# Refining a minibinder against a Streptomyces peptidoglycan-binding protein

The starting design is a helical minibinder of 63 residues, set against a peptidoglycan-binding domain-containing protein from Streptomyces. Every structure and outcome here is a computed prediction, not a laboratory measurement.

Target sequence: MKTIRLPRVKAAVVTAGLAATLLGGTVVNAPTASAATPTCSKFKKVANGTNSYAWVPASSAGSTACQLTTGNSSTAVSTLQFTLNKCYGPERGNSGWNLGIDITVDGEFGSQTKSALKKVQQALKDSGYYDGAVDGIYGPKTSRAMHHRQYYQSNNRFDSCFRVLA

Starting binder: QTREEMRKKIKEFLEKHGPKELAKYVAKEFKDDDQREMLYRMVKLKADPEELIDFLEDLLSNN

Backbone model:
Amino acid sequence: MKTIRLPRVKAAVVTAGLAATLLGGTVVNAPTASAATPTCSKFKKVANGTNSYAWVPASSAGSTACQLTTGNSSTAVSTLQFTLNKCYGPERGNSGWNLGIDITVDGEFGSQTKSALKKVQQALKDSGYYDGAVDGIYGPKTSRAMHHRQYYQSNNRFDSCFRVLA
Amino acid sequence: QTREEMRKKIKEFLEKHGPKELAKYVAKEFKDDDQREMLYRMVKLKADPEELIDFLEDLLSNN
Repeated sequence: MKTIRLPRVKAAVVTAGLAATLLGGTVVNAPTASAATPTCSKFKKVANGTNSYAWVPASSAGSTACQLTTGNSSTAVSTLQFTLNKCYGPERGNSGWNLGIDITVDGEFGSQTKSALKKVQQALKDSGYYDGAVDGIYGPKTSRAMHHRQYYQSNNRFDSCFRVLA
Repeated sequence: QTREEMRKKIKEFLEKHGPKELAKYVAKEFKDDDQREMLYRMVKLKADPEELIDFLEDLLSNN
């Protein structure tokens, strides 16, 4: 036995586990899963296979199941705004989804962002990709339905707009 | 070069020169105007330093 004392630490199983879940294993239950949807406050890479990734708004805990609405201010908001312009504006990165969106990317969720998001939600609903409310709130259902800006892992070049969370 | 070495270099540069100079230096490595624009917007919006470091580490280390 590595018992106890010192190596405890060394042997360390380990688990302290937290970090290794950082940690992986003990996540269940340590923080009580929030009943409420957390606010998105940053963004993260979401892999699509081994060759691609997308930038997606995320909570401080790293969950893409998060929300943005009027009044929020963060890089999560600027990420959403950039996606709205790139994937639903006149850019050719998402052919067939040009809704004419060209809003200010200022990291502040205001009326431009809300109106643009409503247009996107409606178009996604009309296409069968979205079954939630057309309310201009970016929540988990909207996040899963939307196309996100996708890039190649090998060179970080833009690939396409893709529904990476669907 | 390891991710840890990359992160350390980014952090040292950020501490020494600030986020604006870091962005100018790193932007030379981006071929995609989209990722360069993201970097500049993070600087303009005064993103948390750790967030900027995480972004750059991910971007520069994966290739």

The binder sits mainly on its third and fourth helices. Its M38, M42 and F55 cover an aromatic patch formed by the target's F43, W55 and F82. To one side, binder residues K31 through Q35 meet the target's Y151, R157 and neighbouring residues. To the other, binder R41, L45 and E51 reach the target's V105, D106 and T75, respectively. Each trial alters the current lead, the best design so far, and is compared with it.

## Trial 1: K31M/D34E

Binder K31 rests against the target's similarly charged R157, while D34 forms a salt bridge with target R149, hydrogen-bonds to Y151 and touches F82. What happens with K31M/D34E?

The variant ranks lower, and its position on the target is uncertain. Methionine removes a possible repulsion, but the longer glutamate may misplace the acidic group. Neither effect can be isolated.

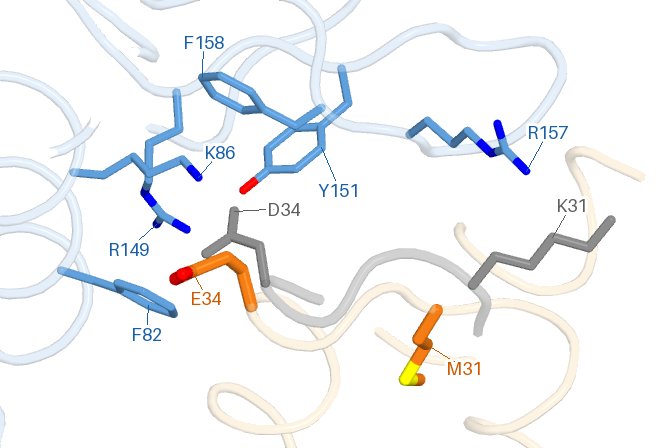
K31M/D34E overlaid on the earlier pose near target R149, Y151 and R157, with old side chains gray, new ones orange and target residues blue. In every panel, a dashed line is a polar contact in that particular model; the text counts only contacts that most of the models share.

## Trial 2: K9E/L59V

Binder K9, in the first helix, has no lasting target contact. L59, in the fourth, lies against target N156 and hydrogen-bonds to it through the backbone. How does K9E/L59V fare?

It brings a large predicted gain and becomes the current lead. E9 grazes the target's I4 and R5, while V59 keeps only the backbone bond. The binder shifts: its R41 gains target S78, and its L45 gains T75 and G107, though a few other contacts lapse. A smaller side chain or the reversed charge may allow this new seating.

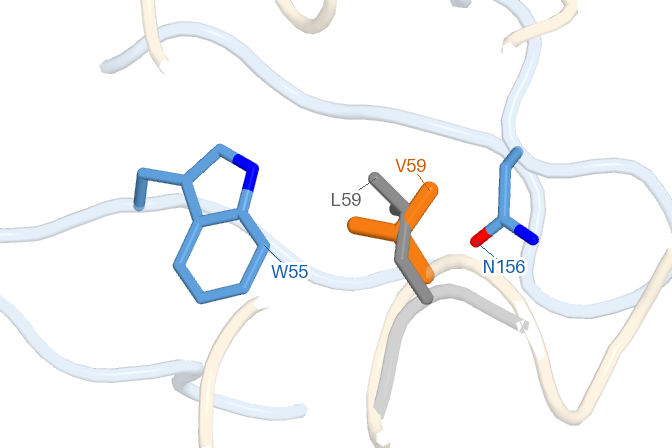
L59V beside target W55 and N156, with the old binder overlaid on the new pose.

## Trial 3: Q35H

In the third helix, binder Q35 touches target Y151 and hydrogen-bonds to Y53 and the N156 backbone. What does Q35H do here?

It is predicted to stabilize the complex and joins the current lead. Histidine keeps those contacts, adds a hydrogen bond to target W55, and packs against W55 and N156. A flat ring with polar nitrogens probably suits a site that is both aromatic and rich in hydrogen-bond partners.

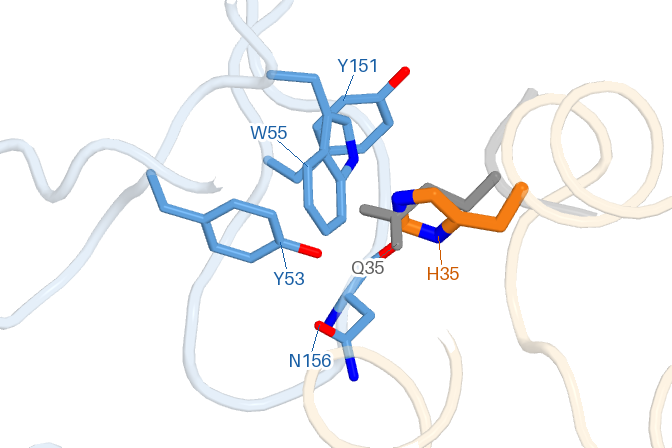
Q35H among target Y53, W55, Y151 and N156.

## Trial 4: L45V/N63Q

Binder L45, in the third helix, fits against target T75 and G107, and the terminal N63 hydrogen-bonds to target N156. Where does L45V/N63Q rank?

It ranks far lower. Q63 preserves the hydrogen bond, but V45 only brushes target T75 and D106, and binder R41 loses target S78, F82 and D106. Valine may be too short, although two changes leave the cause open.

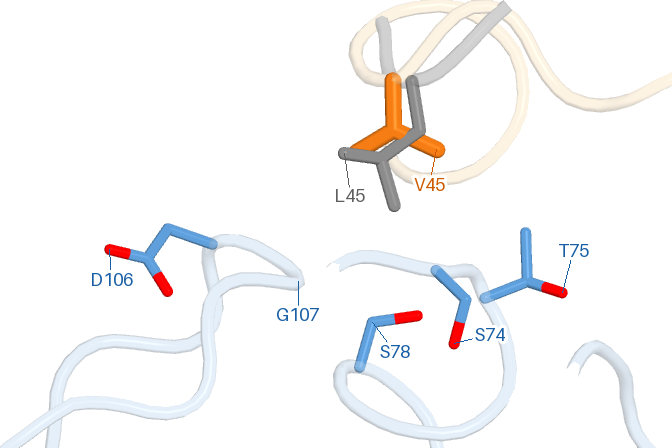
L45V near target T75, D106 and G107.

## Trial 5: V26S/A47N

Binder V26, in the second helix, makes no steady target contact, and the loop residue A47 just reaches target T75. What follows from V26S/A47N?

The result is a large predicted loss. The pose moves, N47 settles against T75, and S26 skims target L6. These contacts do not explain the drop; replacing a hydrophobic helix residue with serine might loosen the binder's own fold.

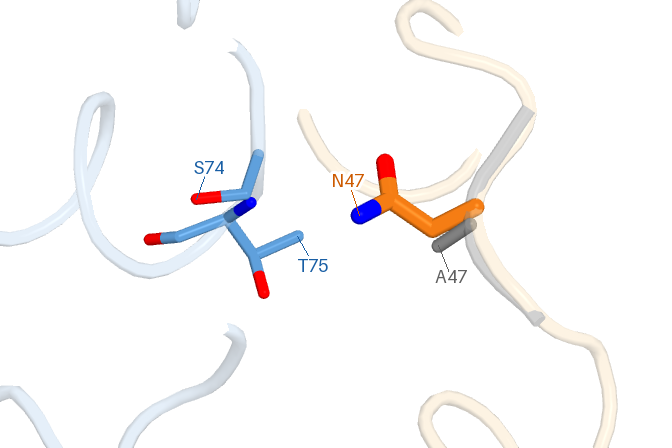
A47N beside target S74 and T75.

## Trial 6: E37I/M42L

Two residues of the binder's third helix meet aromatic rings: E37 lies on target F82, and M42 on F43. How does the complex respond to E37I/M42L?

The pair is predicted to destabilize it severely, and no reliable pose emerges. Hydrophobic character alone is evidently insufficient. Branched side chains may fit less readily than the flexible originals, but either substitution could be responsible.

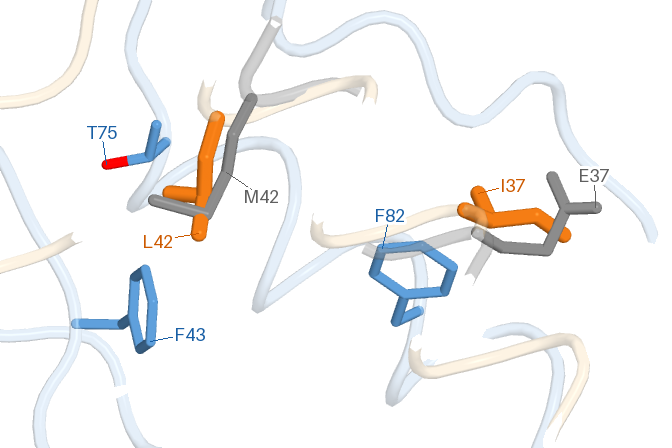
E37I/M42L with target F43, T75 and F82.

## Trial 7: L22I/Y25R

Binder L22 and Y25 lie in the second helix, neither in regular contact with the target. Does L22I/Y25R make a difference?

The ranking is essentially unchanged, and the current lead stays. Neither new side chain engages the target, which probably explains the tolerance.

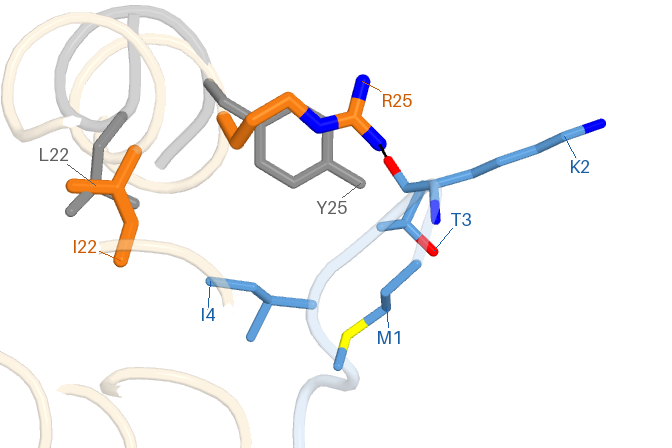
L22I/Y25R with target M1, K2, T3 and I4.

## Trial 8: L45V

Binder L45 still rests on target T75 and G107. What does L45V do by itself?

This variant is expected to be a much weaker binder. Valine scarcely reaches target T75 and D106, and binder R41 again loses target S78 and D106. The substitution is thus enough for a large loss without N63Q, probably because leucine's extra reach seats this end of the helix.

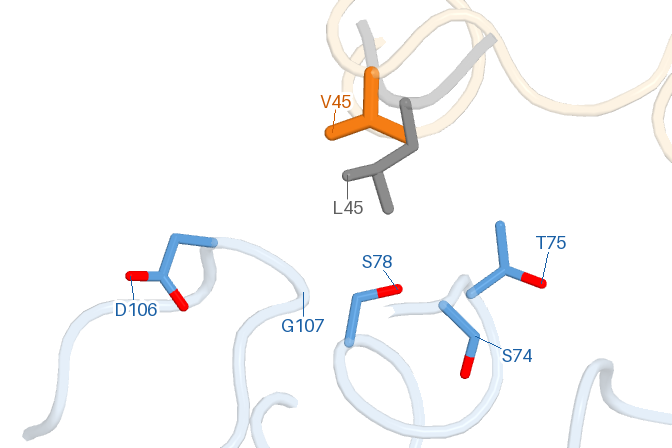
L45V with target T75, S78, D106 and G107.

## Trial 9: T2S

Binder T2, at the start of the first helix, has no persistent partner on the target. What comes of T2S?

It ranks about level and is not kept. Serine also stays clear of the target, so the missing methyl group seems to matter little.

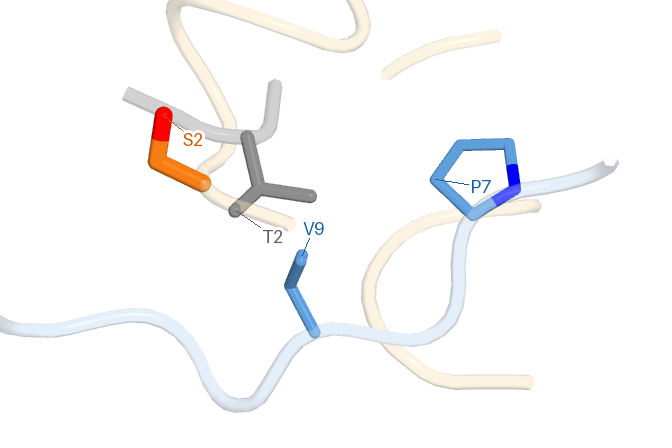
T2S with target P7 and V9.

## Trial 10: H35S/R41F

Binder H35 nestles among target Y53, W55, Y151 and N156. R41 lies along target S78, F82 and D106 and hydrogen-bonds to the V105 backbone. How does H35S/R41F compare?

It ranks much lower, with no dependable placement on the target. Serine is probably too small to replace histidine's contacts, and a rigid phenyl ring may fit poorly at 41. Their shares of the loss are unknown.

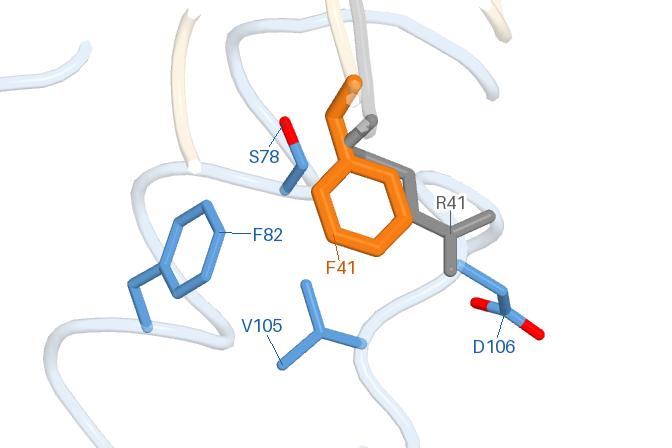
R41F near target S78, F82, V105 and D106.

## Trial 11: L22F/L60R

Neither binder L22 nor L60, in the fourth helix, holds a steady target contact. What is the effect of L22F/L60R?

A large loss is predicted. The new residues remain off the interface, yet the pose changes and binder K31 and D32 lose target R157. Added bulk or charge may disturb packing between the binder's own helices.

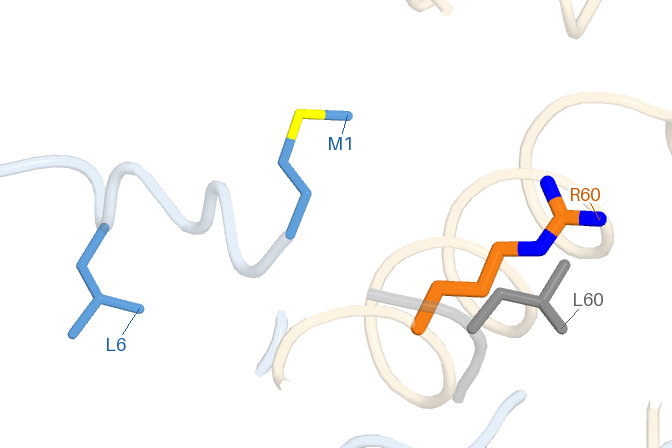
L60R with target M1 and L6.

## Trial 12: L45F

Binder L45 meets the target at T75 and G107. What happens when L45F puts a ring there?

The complex is predicted to be strongly destabilized. Phenylalanine lies against target D106 instead, and binder R41 loses target S78 and D106. Since valine also ranks far lower, this spot appears to select for leucine's size and shape.

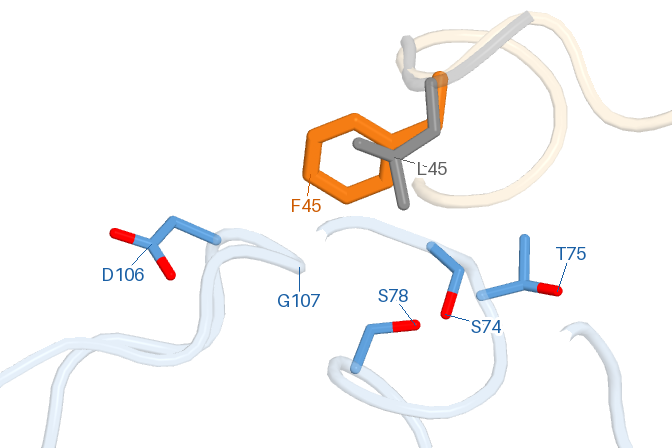
L45F near target T75, D106 and G107.

## Trial 13: M6I/R41I

Binder M6, in the first helix, grazes target I4, while R41 contacts target S78, F82, D106 and the V105 backbone. Where does M6I/R41I land?

It ranks about the same, leaving the current lead in place. I6 packs against target I4, and I41 against F82 and V105, while binder D32 gains target F158. Hydrophobic packing may offset arginine's lost hydrogen bond.

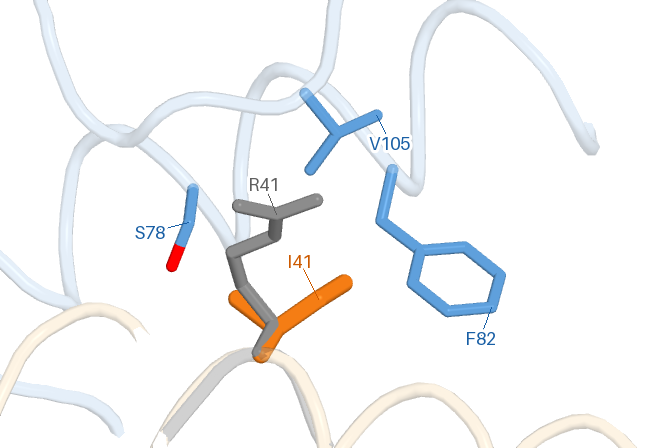
R41I with target S78, F82 and V105, the old binder overlaid on the new pose.

## Trial 14: M6I

Binder M6 has only its faint contact with target I4. What does M6I contribute alone?

There is no appreciable predicted change, and it is not retained. Here isoleucine makes no lasting target contact. This suggests that R41I is also roughly neutral in the previous trial.

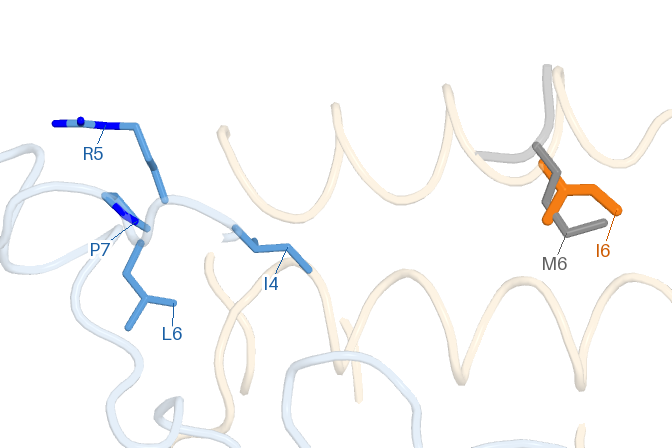
M6I with target I4, R5, L6 and P7.

## Trial 15: T2Y/D58Q

Binder T2 is off the interface, and D58, in the fourth helix, lies against target K45. How does T2Y/D58Q perform?

The variant is expected to be a stronger binder and becomes the current lead. Y2 packs against target K10. Q58 hydrogen-bonds to target K45, Q153 and N156 and lies against Y53 and W55. The pose shifts, bringing binder F13 onto target I4 and Y25 into a hydrogen bond with T3. Glutamine's reach and ability to both donate and accept hydrogen bonds may help, but so may the tyrosine.

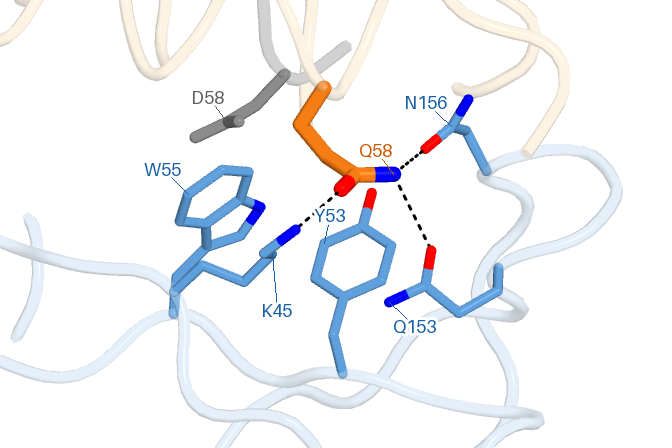
D58Q among target K45, Y53, W55, Q153 and N156.

## Trial 16: L45V/N63Q

In the current lead, binder L45 still touches target T75 and G107, while N63 has no steady partner. What does L45V/N63Q do in this setting?

Again it ranks far lower. V45 only skims target T75, D106 and G107, Q63 brushes N156, and binder R41 loses target S78 and D106. The preference for leucine appears to survive the shifted pose.

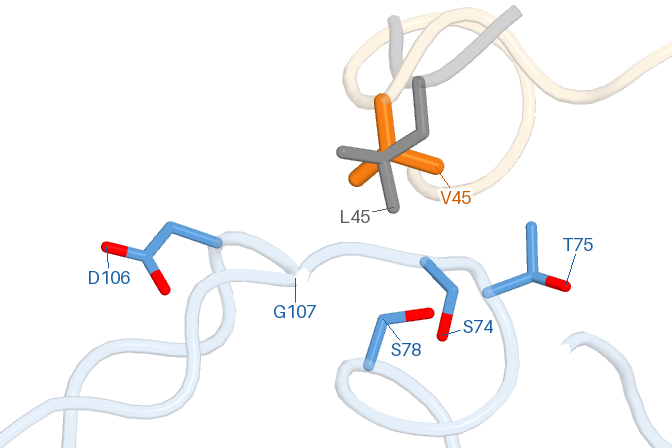
L45V beside target T75, D106 and G107.

## Trial 17: I10V

Binder I10, in the first helix, lightly touches target I4. How much does I10V matter?

It causes a large predicted loss. Valine keeps the same light touch, but hydrogen bonds disappear between binder Y25, Q58 and S61 and target T3, Q153 and N156, respectively. The missing carbon may alter internal packing that positions those residues.

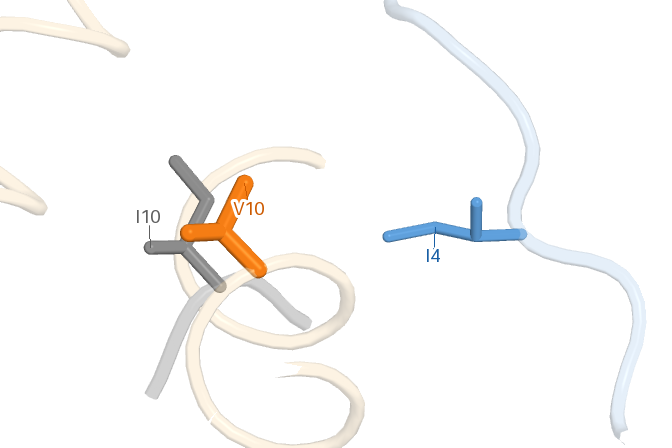
I10V next to target I4.

## Trial 18: E9M/L60M

Binder E9 grazes target I4 and R5, and L60 grazes target L6. What results from E9M/L60M?

This design ranks lower. Neither methionine holds a target contact, the pose moves, and binder Y25 loses its hydrogen bond to target T3. Removing an acid near R5 or reshaping the packing at 60 could each contribute.

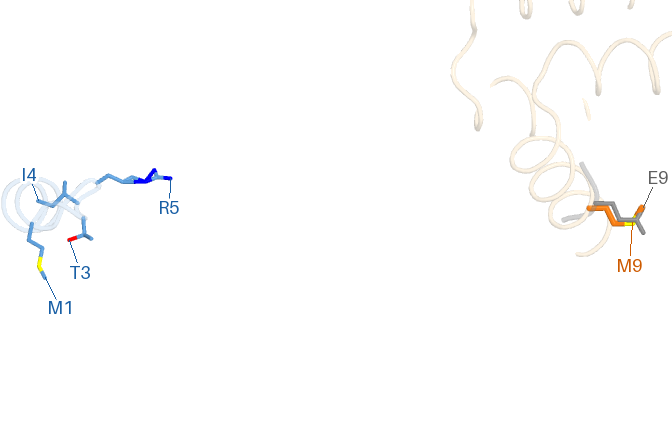
E9M with target M1, T3, I4 and R5.

## Trial 19: L60H/N62A

Binder L60 sits at the edge of target L6, and N62, in the tail, brushes target R8 and Q153 through N155. How does L60H/N62A turn out?

It is predicted to destabilize the complex greatly, and the binder cannot be placed with confidence. Such faint original contacts explain little. Every variant replacing L60 ranks lower, hinting at a structural role, though each carries a second substitution.

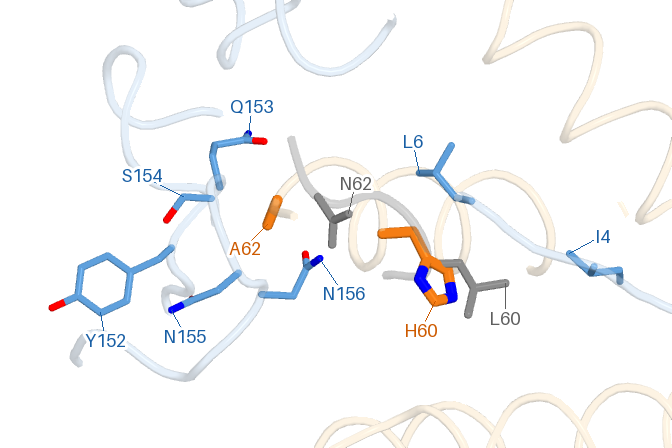
L60H/N62A overlaid on the earlier pose near target L6, Q153, S154 and N155.

## The resulting design

The best design is that of trial 15, carrying T2Y/K9E/Q35H/D58Q/L59V. It ranks far higher than the start, and its interface is predicted with confidence.

Final binder: QYREEMRKEIKEFLEKHGPKELAKYVAKEFKDDDHREMLYRMVKLKADPEELIDFLEQVLSNN

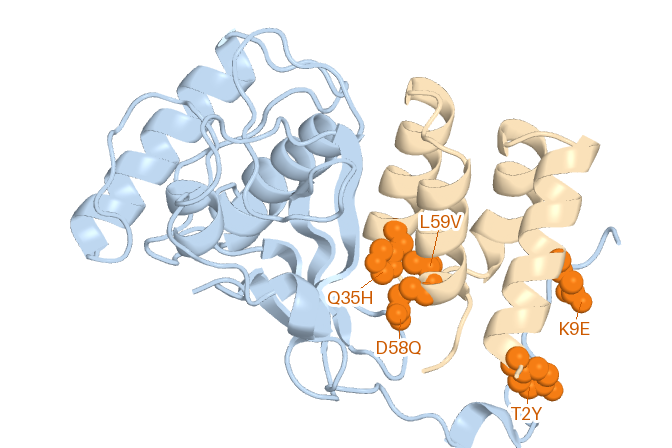
The final complex, with the target pale blue, the binder pale orange and the substituted side chains as orange spheres.

## What this target wants

The predictions favor a hydrophobic centre with well-fitted polar edges. Binder M38, M42 and F55 cover the target's F43, W55 and F82 patch throughout the leads, although none is tested alone. The clearest single preferences are histidine at binder position 35, for packing and hydrogen bonding around target W55 and N156, and leucine at 45, against target T75 and G107.

At the edges, the best model uses binder D34 against target K86 and Y151, E51 against target T75 and the F43 backbone, and Q58 between target K45, Q153 and N156. Binder position 41 seems to accept arginine or isoleucine. Y2, E9, Q58 and V59 are favored as members of pairs, so their individual worth is unresolved.

The predictions argue against valine or phenylalanine at binder position 45 and against shortening I10. They also suggest caution with binder V26 and L60, since residues that scarcely meet the target may still hold the binding face in shape.